# Fitting a nanobody to a DUF5615 domain-containing protein

The site on this bacterial DUF5615 domain-containing protein posed a mixed chemical problem. Positively charged arginines and a lysine lay among hydrophobic side chains, on a surface built from helix, strands and a loop. A binder had to cover the greasy parts while compensating any polar group that it took out of water.

Target sequence: MQFLLDSCISSFAVRDLRSANYNALWIPEGGEDPGDEVIMRRALDENLILVTADKDFGELIFIYNKPHPAIIRLVDIPAKDQGKILLRLIEKHKDILEKKVIITVDRYRVRIRINE

Starting nanobody (VHH) sequence: QVQLVESGGGLVQAGGSLRLSCAASGATSDNPAMTWFRQAPGKEREFVAAVILSVDLTTYLPSVKGRFTISRDNAKNTVYLQMSSLKPEDTAVYYCGGSKGGDVRNPEDIFYWGQGTQVTVSS

The two are predicted to dock like this:
Amino acid sequence: MQFLLDSCISSFAVRDLRSANYNALWIPEGGEDPGDEVIMRRALDENLILVTADKDFGELIFIYNKPHPAIIRLVDIPAKDQGKILLRLIEKHKDILEKKVIITVDRYRVRIRINE
Amino acid sequence: QVQLVESGGGLVQAGGSLRLSCAASGATSDNPAMTWFRQAPGKEREFVAAVILSVDLTTYLPSVKGRFTISRDNAKNTVYLQMSSLKPEDTAVYYCGGSKGGDVRNPEDIFYWGQGTQVTVSS
């Protein structure tokens, strides 16, 4: 499985994923941020798991019921903790990350939504 | 059924320390968070600290942050609350709770409660 990390995800998280031998693509390494819709389409077309800290991605998916990749949303998580949390989520939920899942983590809960 | 047993409460002078334990038994494999609440006489239960087990993420009531530390021992199915720099306003019955994915700060999202352990901080 491969990951696409948007510009809101820290370089610490990118390093942590790559050090654990995961394929992690990071939007800032590709130049200018192409915007949310382009990022979503790339993740869908290339079967990448999208990792974002952006609260607004939910609007594209939940309100408009648009097709989406598997998504991990890290809401209000400190940059230094993002990589550790990602690695634990991947280990725990590897089986469901191959589905249309949205995992949202904030400081108070982990929410999992499977859209089929 | 999940059973939670708190221990470690007692009487301590202000500035002192206590370590509370919450031992869990039964079917706990799908319990996503463990939390500590407290209840002083005449007050509602107040969130103190939690650990979200799946991501090892800890959260604290602001007034205890830096003084209290939640930790866990997975081999013993036990969660600890290390309390330091205790103040008289920390006096309460402390409850351990288990959450199944709701907001750890909301007592209505806590499915399992222990019986509580008394902490009394004298001035």

All structures and binding outcomes described here were computed, not measured. Residues are numbered sequentially along each chain, without an antibody numbering scheme.

Of the nanobody's three binding loops, CDR2 and CDR3 formed the starting interface. CDR2 reached from the target's helix to its Arg107–Tyr108 loop, while CDR3 met target Tyr108 and Arg109. Each round mutated the best design so far, called the parent.

## Round 1: D56F and R105E

The D56F/R105E variant was predicted to form a looser complex with the target than the parent did. In the parent, CDR2 Asp56 made a salt bridge with target Arg88, and CDR3 Arg105 lay against target Tyr108. The variant could not be placed reliably, and disturbing either contact could have caused the decline.

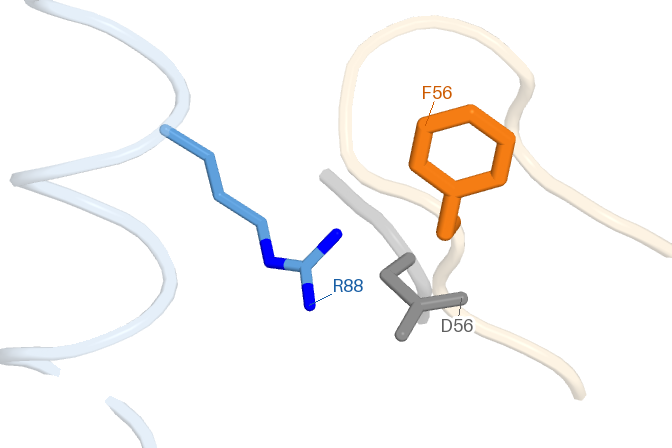
D56F beside target Arg88, with the old side chain in gray, the new one in orange and the target's residues in blue. In every panel, a dashed line is a polar contact in that particular model; the text counts only contacts that most of the models share.

## Round 2: L57Q

According to the prediction, the L57Q variant bound the target worse than the parent. Leu57 in CDR2 had rested against target Ile85 and Arg107. A polar amide may have matched that surface less well than leucine, although the variant's binding geometry was uncertain.

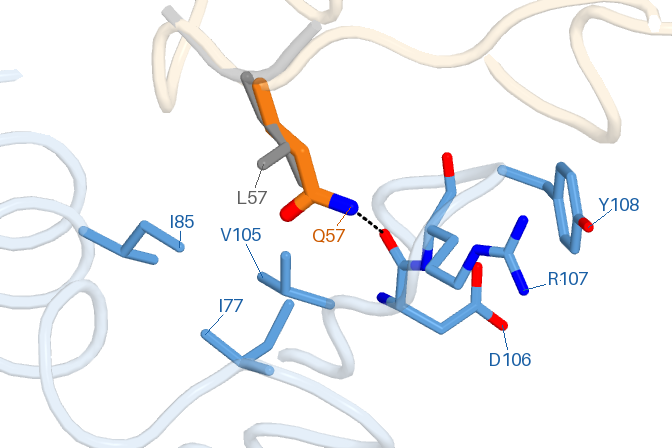
L57Q with target Ile85, Arg107 and their neighbors.

## Round 3: S54N, L57I and D103S

Next to the parent, the S54N/L57I/D103S variant was predicted to bind worse. In the parent's CDR2, Ser54 touched target Lys92 and Leu57 met target Ile85 and Arg107, while CDR3 Asp103 formed a salt bridge with target Arg109. Losing that charge was a plausible cost, but with simultaneous mutations and no dependable model, the cause stayed open.

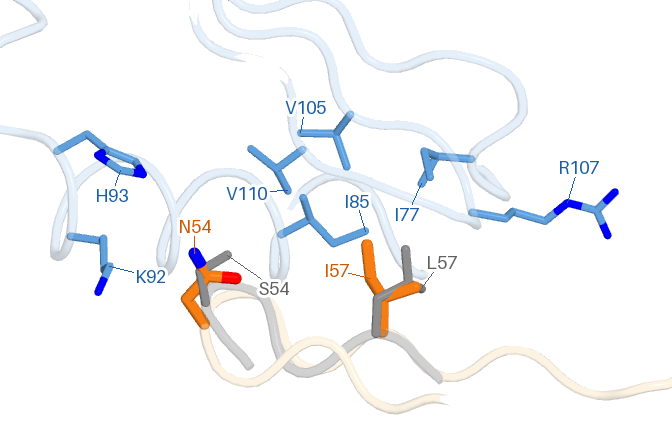
L57I and S54N laid onto the parent's pose, with target residues including Ile85, Lys92 and Arg107.

## Round 4: G101R

When G101R was introduced into the parent, predicted binding declined. Gly101 in CDR3 had only grazed target Arg109 and Val110. No trustworthy pose emerged, but arginine may have restricted the loop's backbone or brought unwelcome bulk and charge toward a positive surface.

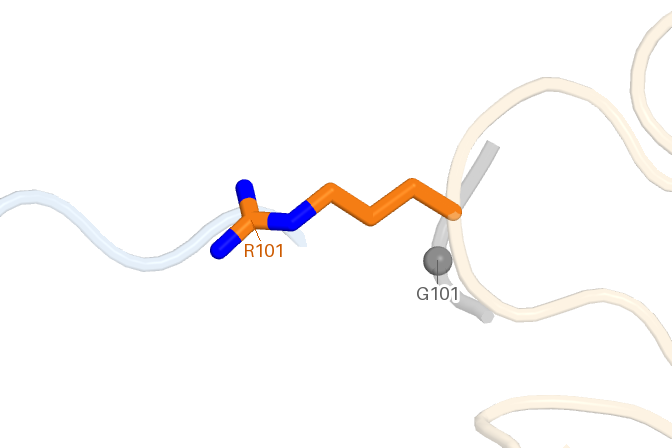
G101R, with no target residue near enough to be drawn.

## Round 5: V55F

The modelled complex with the V55F variant was less tight than the parent's. Val55 in CDR2 had nestled among target Ile85, Leu89 and Val110. Phenylalanine is also hydrophobic, so its larger, rigid ring was the likelier problem, though the variant's placement was too uncertain to confirm this.

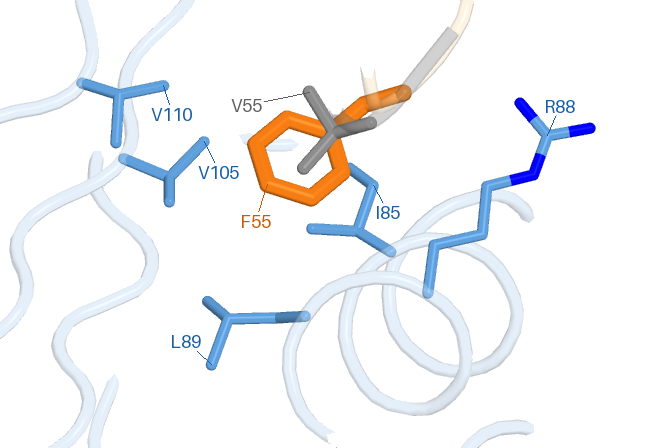
V55F with target Ile85, Arg88, Leu89, Val105 and Val110.

## Round 6: I52L and N106K

The prediction had the I52L/N106K variant binding better than the parent, and it became the new parent. In CDR2, Leu52 kept isoleucine's contacts with target Tyr108 and Arg109 and also reached target Val110, which binder Val55 stopped touching. CDR3 position 106 made no lasting contact before or after. Leucine's different branching may have improved the fit, but neither mutation was tested alone.

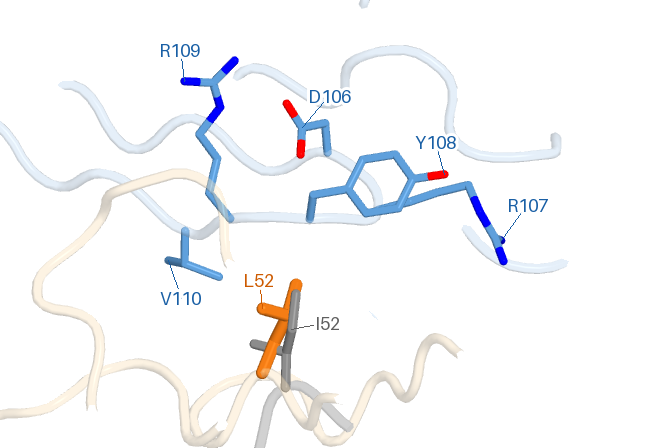
I52L with the target stretch from Asp106 to Val110.

## Round 7: P32N, S54I and V55Q

Compared with the parent, the P32N/S54I/V55Q variant was predicted to bind better, and all three mutations were carried forward.

The pose shifted and CDR1 joined the interface. Where binder Pro32 had made no stable contact, Asn32 hydrogen-bonded to target His93 and touched target Val110. Binder Ile54 settled against target Arg88, Leu89, Lys92 and Val110, which serine had only skimmed, and its backbone bonded to that arginine. The long hydrocarbon stems of arginine and lysine can make good partners for a hydrophobic side chain.

Binder Gln55 gave up valine's helix contacts, lay against target Val105 and Arg107, and hydrogen-bonded to the target backbone at Asp106 and Arg109. The backbones of binder Ser29 and Asn31 gained bonds to target Lys92, and binder Gly102 paired with the backbone of target Val110, while binder Leu52 and Leu57 lost some packing. The gain could be credited only to the combination.

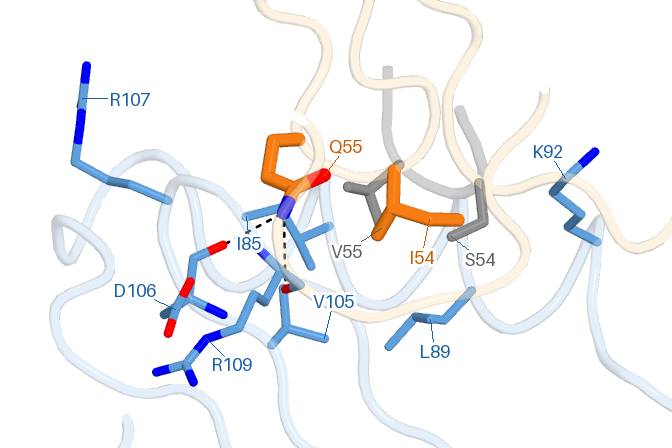
V55Q and S54I with target residues including Leu89, Lys92, Val105, Asp106 and Arg109.

## Round 8: D30K

With D30K introduced, predicted binding held roughly steady, and the parent was kept. Asp30 in CDR1 had brushed target Lys92 and His93. Lysine added a hydrogen bond to the backbone of target Lys92 and a salt bridge with target Asp95, and binder Leu53 gained contact with target Lys92. The cost of dehydrating and ordering a flexible side chain may have cancelled these gains.

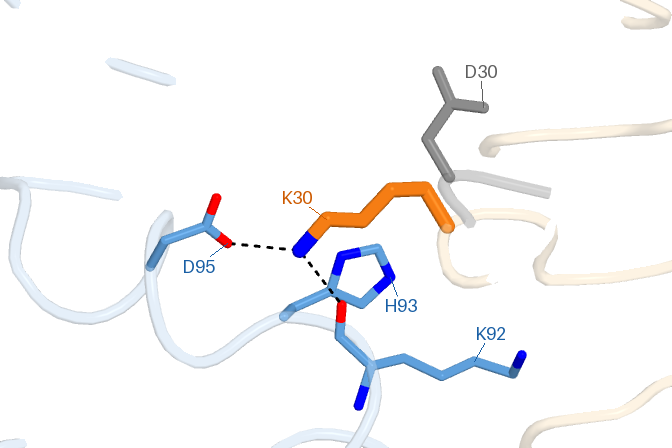
D30K with target Lys92, His93 and Asp95.

## Round 9: D30N

The complex with the D30N variant was computed to be about as tight as the parent's, so the mutation was not retained. Binder Asn30 stayed at the fringe of target Lys92, and binder Leu52 lost contact with target Tyr108. With negative, positive and neutral residues faring alike, charge here appeared to matter little.

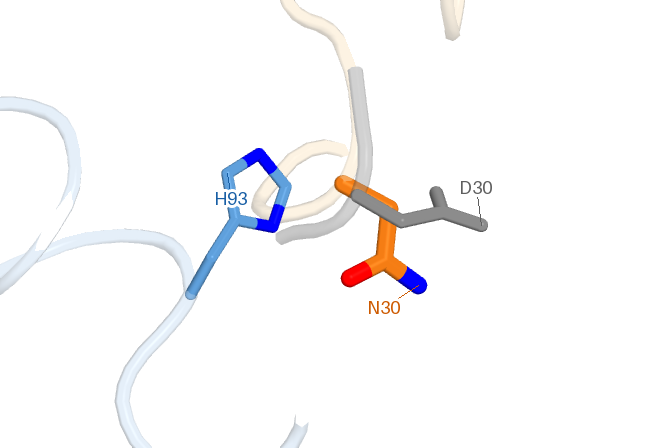
D30N with target His93.

## Round 10: L53A

According to the prediction, the L53A variant bound far worse than the parent. Leu53 in CDR2 had made only glancing contact with target Arg88 and Lys92, yet shortening it shifted the pose. CDR1 lost its hydrogen bonds to target Lys92 and His93, and new packing by binder Leu52 and Ile54 did not compensate. The leucine at position 53 probably braced the loops in their binding arrangement.

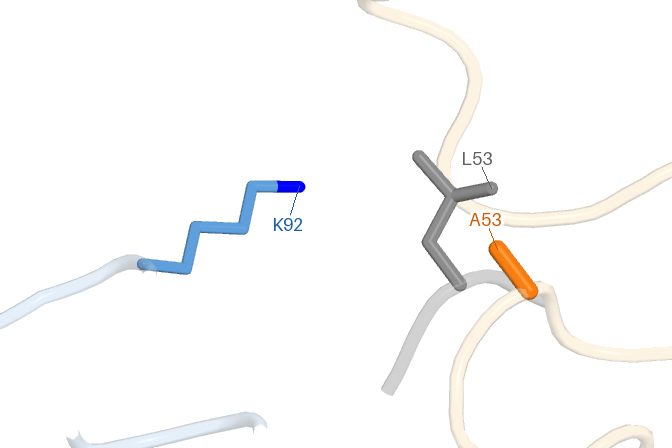
L53A with target Lys92.

## Round 11: N32L, Q55H and L57F

Next to the parent, the N32L/Q55H/L57F variant showed weaker predicted binding. Binder Leu32 touched target Lys92 and Val110 but could not make asparagine's hydrogen bond to target His93. Binder His55 met target Ile85 and kept the bond to the target backbone at Asp106, losing the one at Arg109. Binder Asn31 and Ile54 also lost contacts.

In return, binder Phe57 reached target Pro78, Asp81 and Arg107, and binder Asp56 regained its salt bridge. These gains seemingly failed to offset the lost hydrogen bonds, though no single mutation could be blamed.

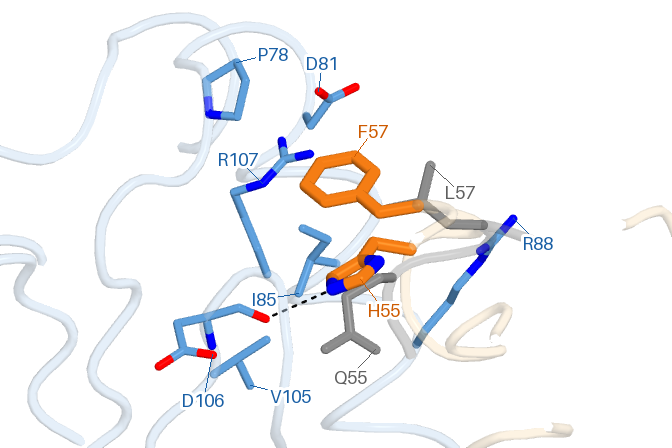
Q55H and L57F with target residues including Pro78, Asp81, Ile85, Asp106 and Arg107.

## Round 12: K100L

When K100L was introduced, predicted binding was essentially unchanged, and the parent stayed. In CDR3, a faint contact with target Val110 gave way to an equally faint one with target Ile112. The leucine probably buried too little surface to help.

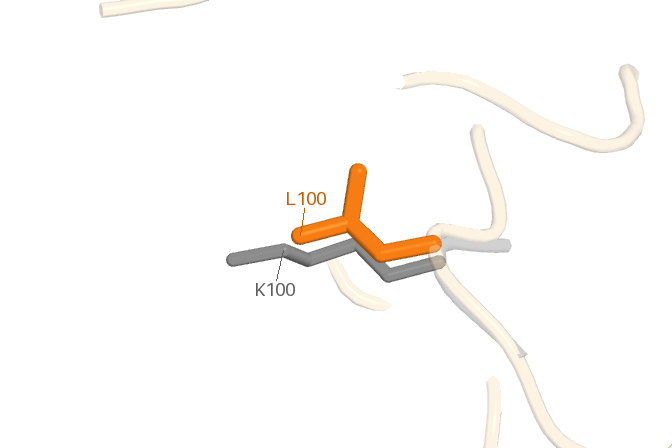
K100L, with no target residue within drawing distance.

## Round 13: N31L

The N31L variant formed a tighter predicted complex than the parent and replaced it. This CDR1 position bonded to target Lys92 through its backbone with either side chain, while binder Asp103 lost its packing against target Arg109. The contacts did not explain the improvement.

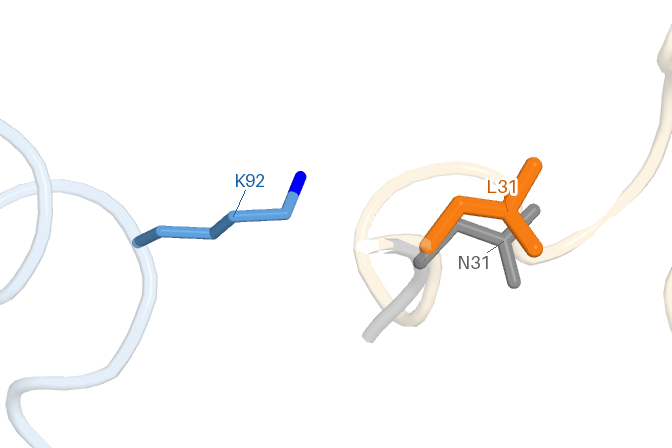
N31L with target Lys92.

## Round 14: D109E

By the prediction, the D109E variant bound better than the parent, and it was carried forward. Neither aspartate nor glutamate at this CDR3 position touched the target consistently. The longer side chain may have placed its charge more favorably or altered the loop, but no contact accounted for the gain.

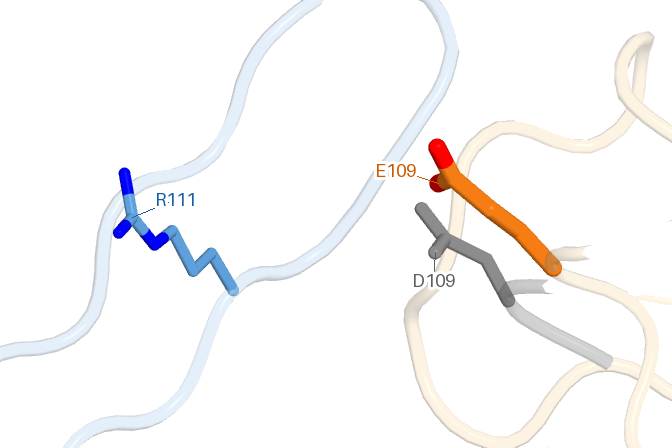
D109E with target Arg111.

## Round 15: D103N

Set against the parent, the D103N variant was expected to bind worse. Both side chains at this CDR3 position made only marginal contact with target Tyr108 and Arg109, and binder Thr59 lost its contact with that tyrosine. Because asparagine nearly preserves aspartate's shape, the result suggested that the negative charge helped attract this arginine-rich site, even without a steady salt bridge.

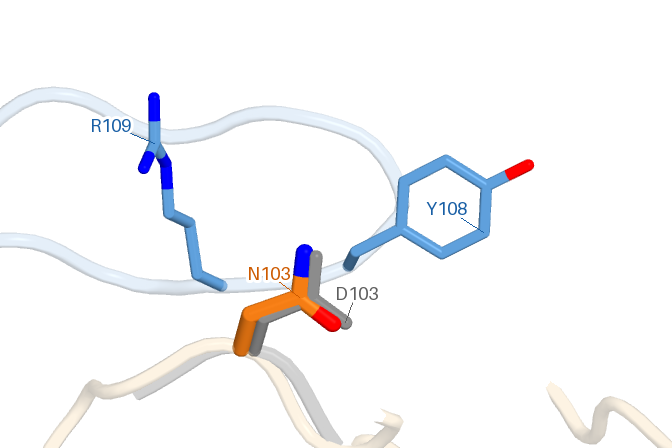
D103N with target Tyr108 and Arg109.

## Round 16: L31G, T59A and R105I

When L31G, T59A and R105I were introduced together, predicted binding fell sharply. Binder Gly31 kept the backbone bond to target Lys92, but CDR2 Ala59 and CDR3 Ile105 both lost contact with target Tyr108. The backbone bond from binder Val104 to that tyrosine also disappeared, and the one to target Val110 passed from binder Gly101 to Gly102. Uncovering the tyrosine was a likely cause, although glycine's flexibility may have contributed.

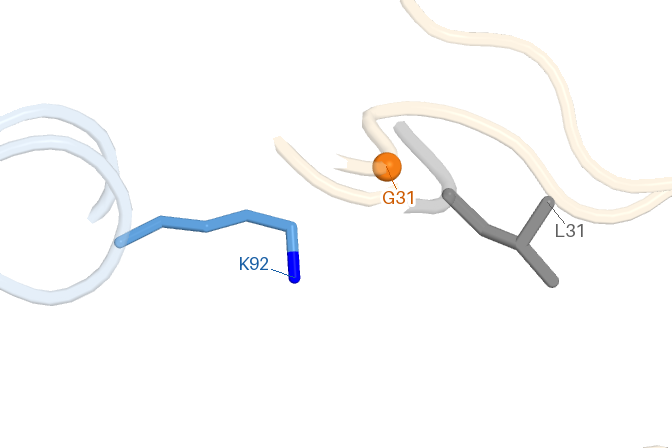
L31G with target Lys92.

## What this target wants from a binder

The best design came from round 14 and carried N31L, P32N, I52L, S54I, V55Q, N106K and D109E. It was predicted to bind far better than the starting nanobody, with a confidently modelled interface.

Final sequence: QVQLVESGGGLVQAGGSLRLSCAASGATSDLNAMTWFRQAPGKEREFVAAVLLIQDLTTYLPSVKGRFTISRDNAKNTVYLQMSSLKPEDTAVYYCGGSKGGDVRKPEEIFYWGQGTQVTVSS

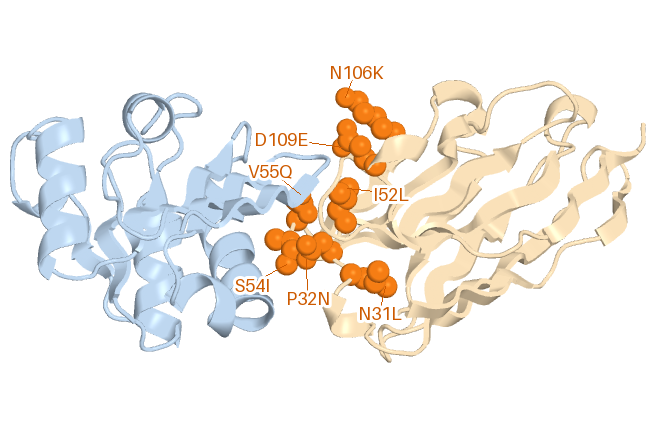
The whole final complex, with the target in pale blue, the binder in pale orange and side chains that differ from the start as orange spheres.

Along the target's helix, the predictions favored an aliphatic side chain at binder position 54, against target Arg88, Leu89 and Lys92, together with CDR1 backbone bonds to that lysine. The same combination included amides at binder positions 32 and 55, bonding to target His93 and the target backbone, respectively.

Around target Tyr108, they favored side chains large enough to reach it, as binder Leu52, Thr59 and Arg105 did, with binder Gly101 and Val104 pairing with the target backbone. They also favored leucines at binder positions 31 and 53, aspartate at 103 and glutamate at 109, despite little direct side-chain contact.

The predictions argued against shortening binder Leu53, neutralizing Asp103, or placing phenylalanine at 55, glutamine at 57 or arginine at 101, each in the parent where it was tried. Combinations that stripped contacts from target Tyr108 or traded the amides' hydrogen bonds for packing were also disfavored.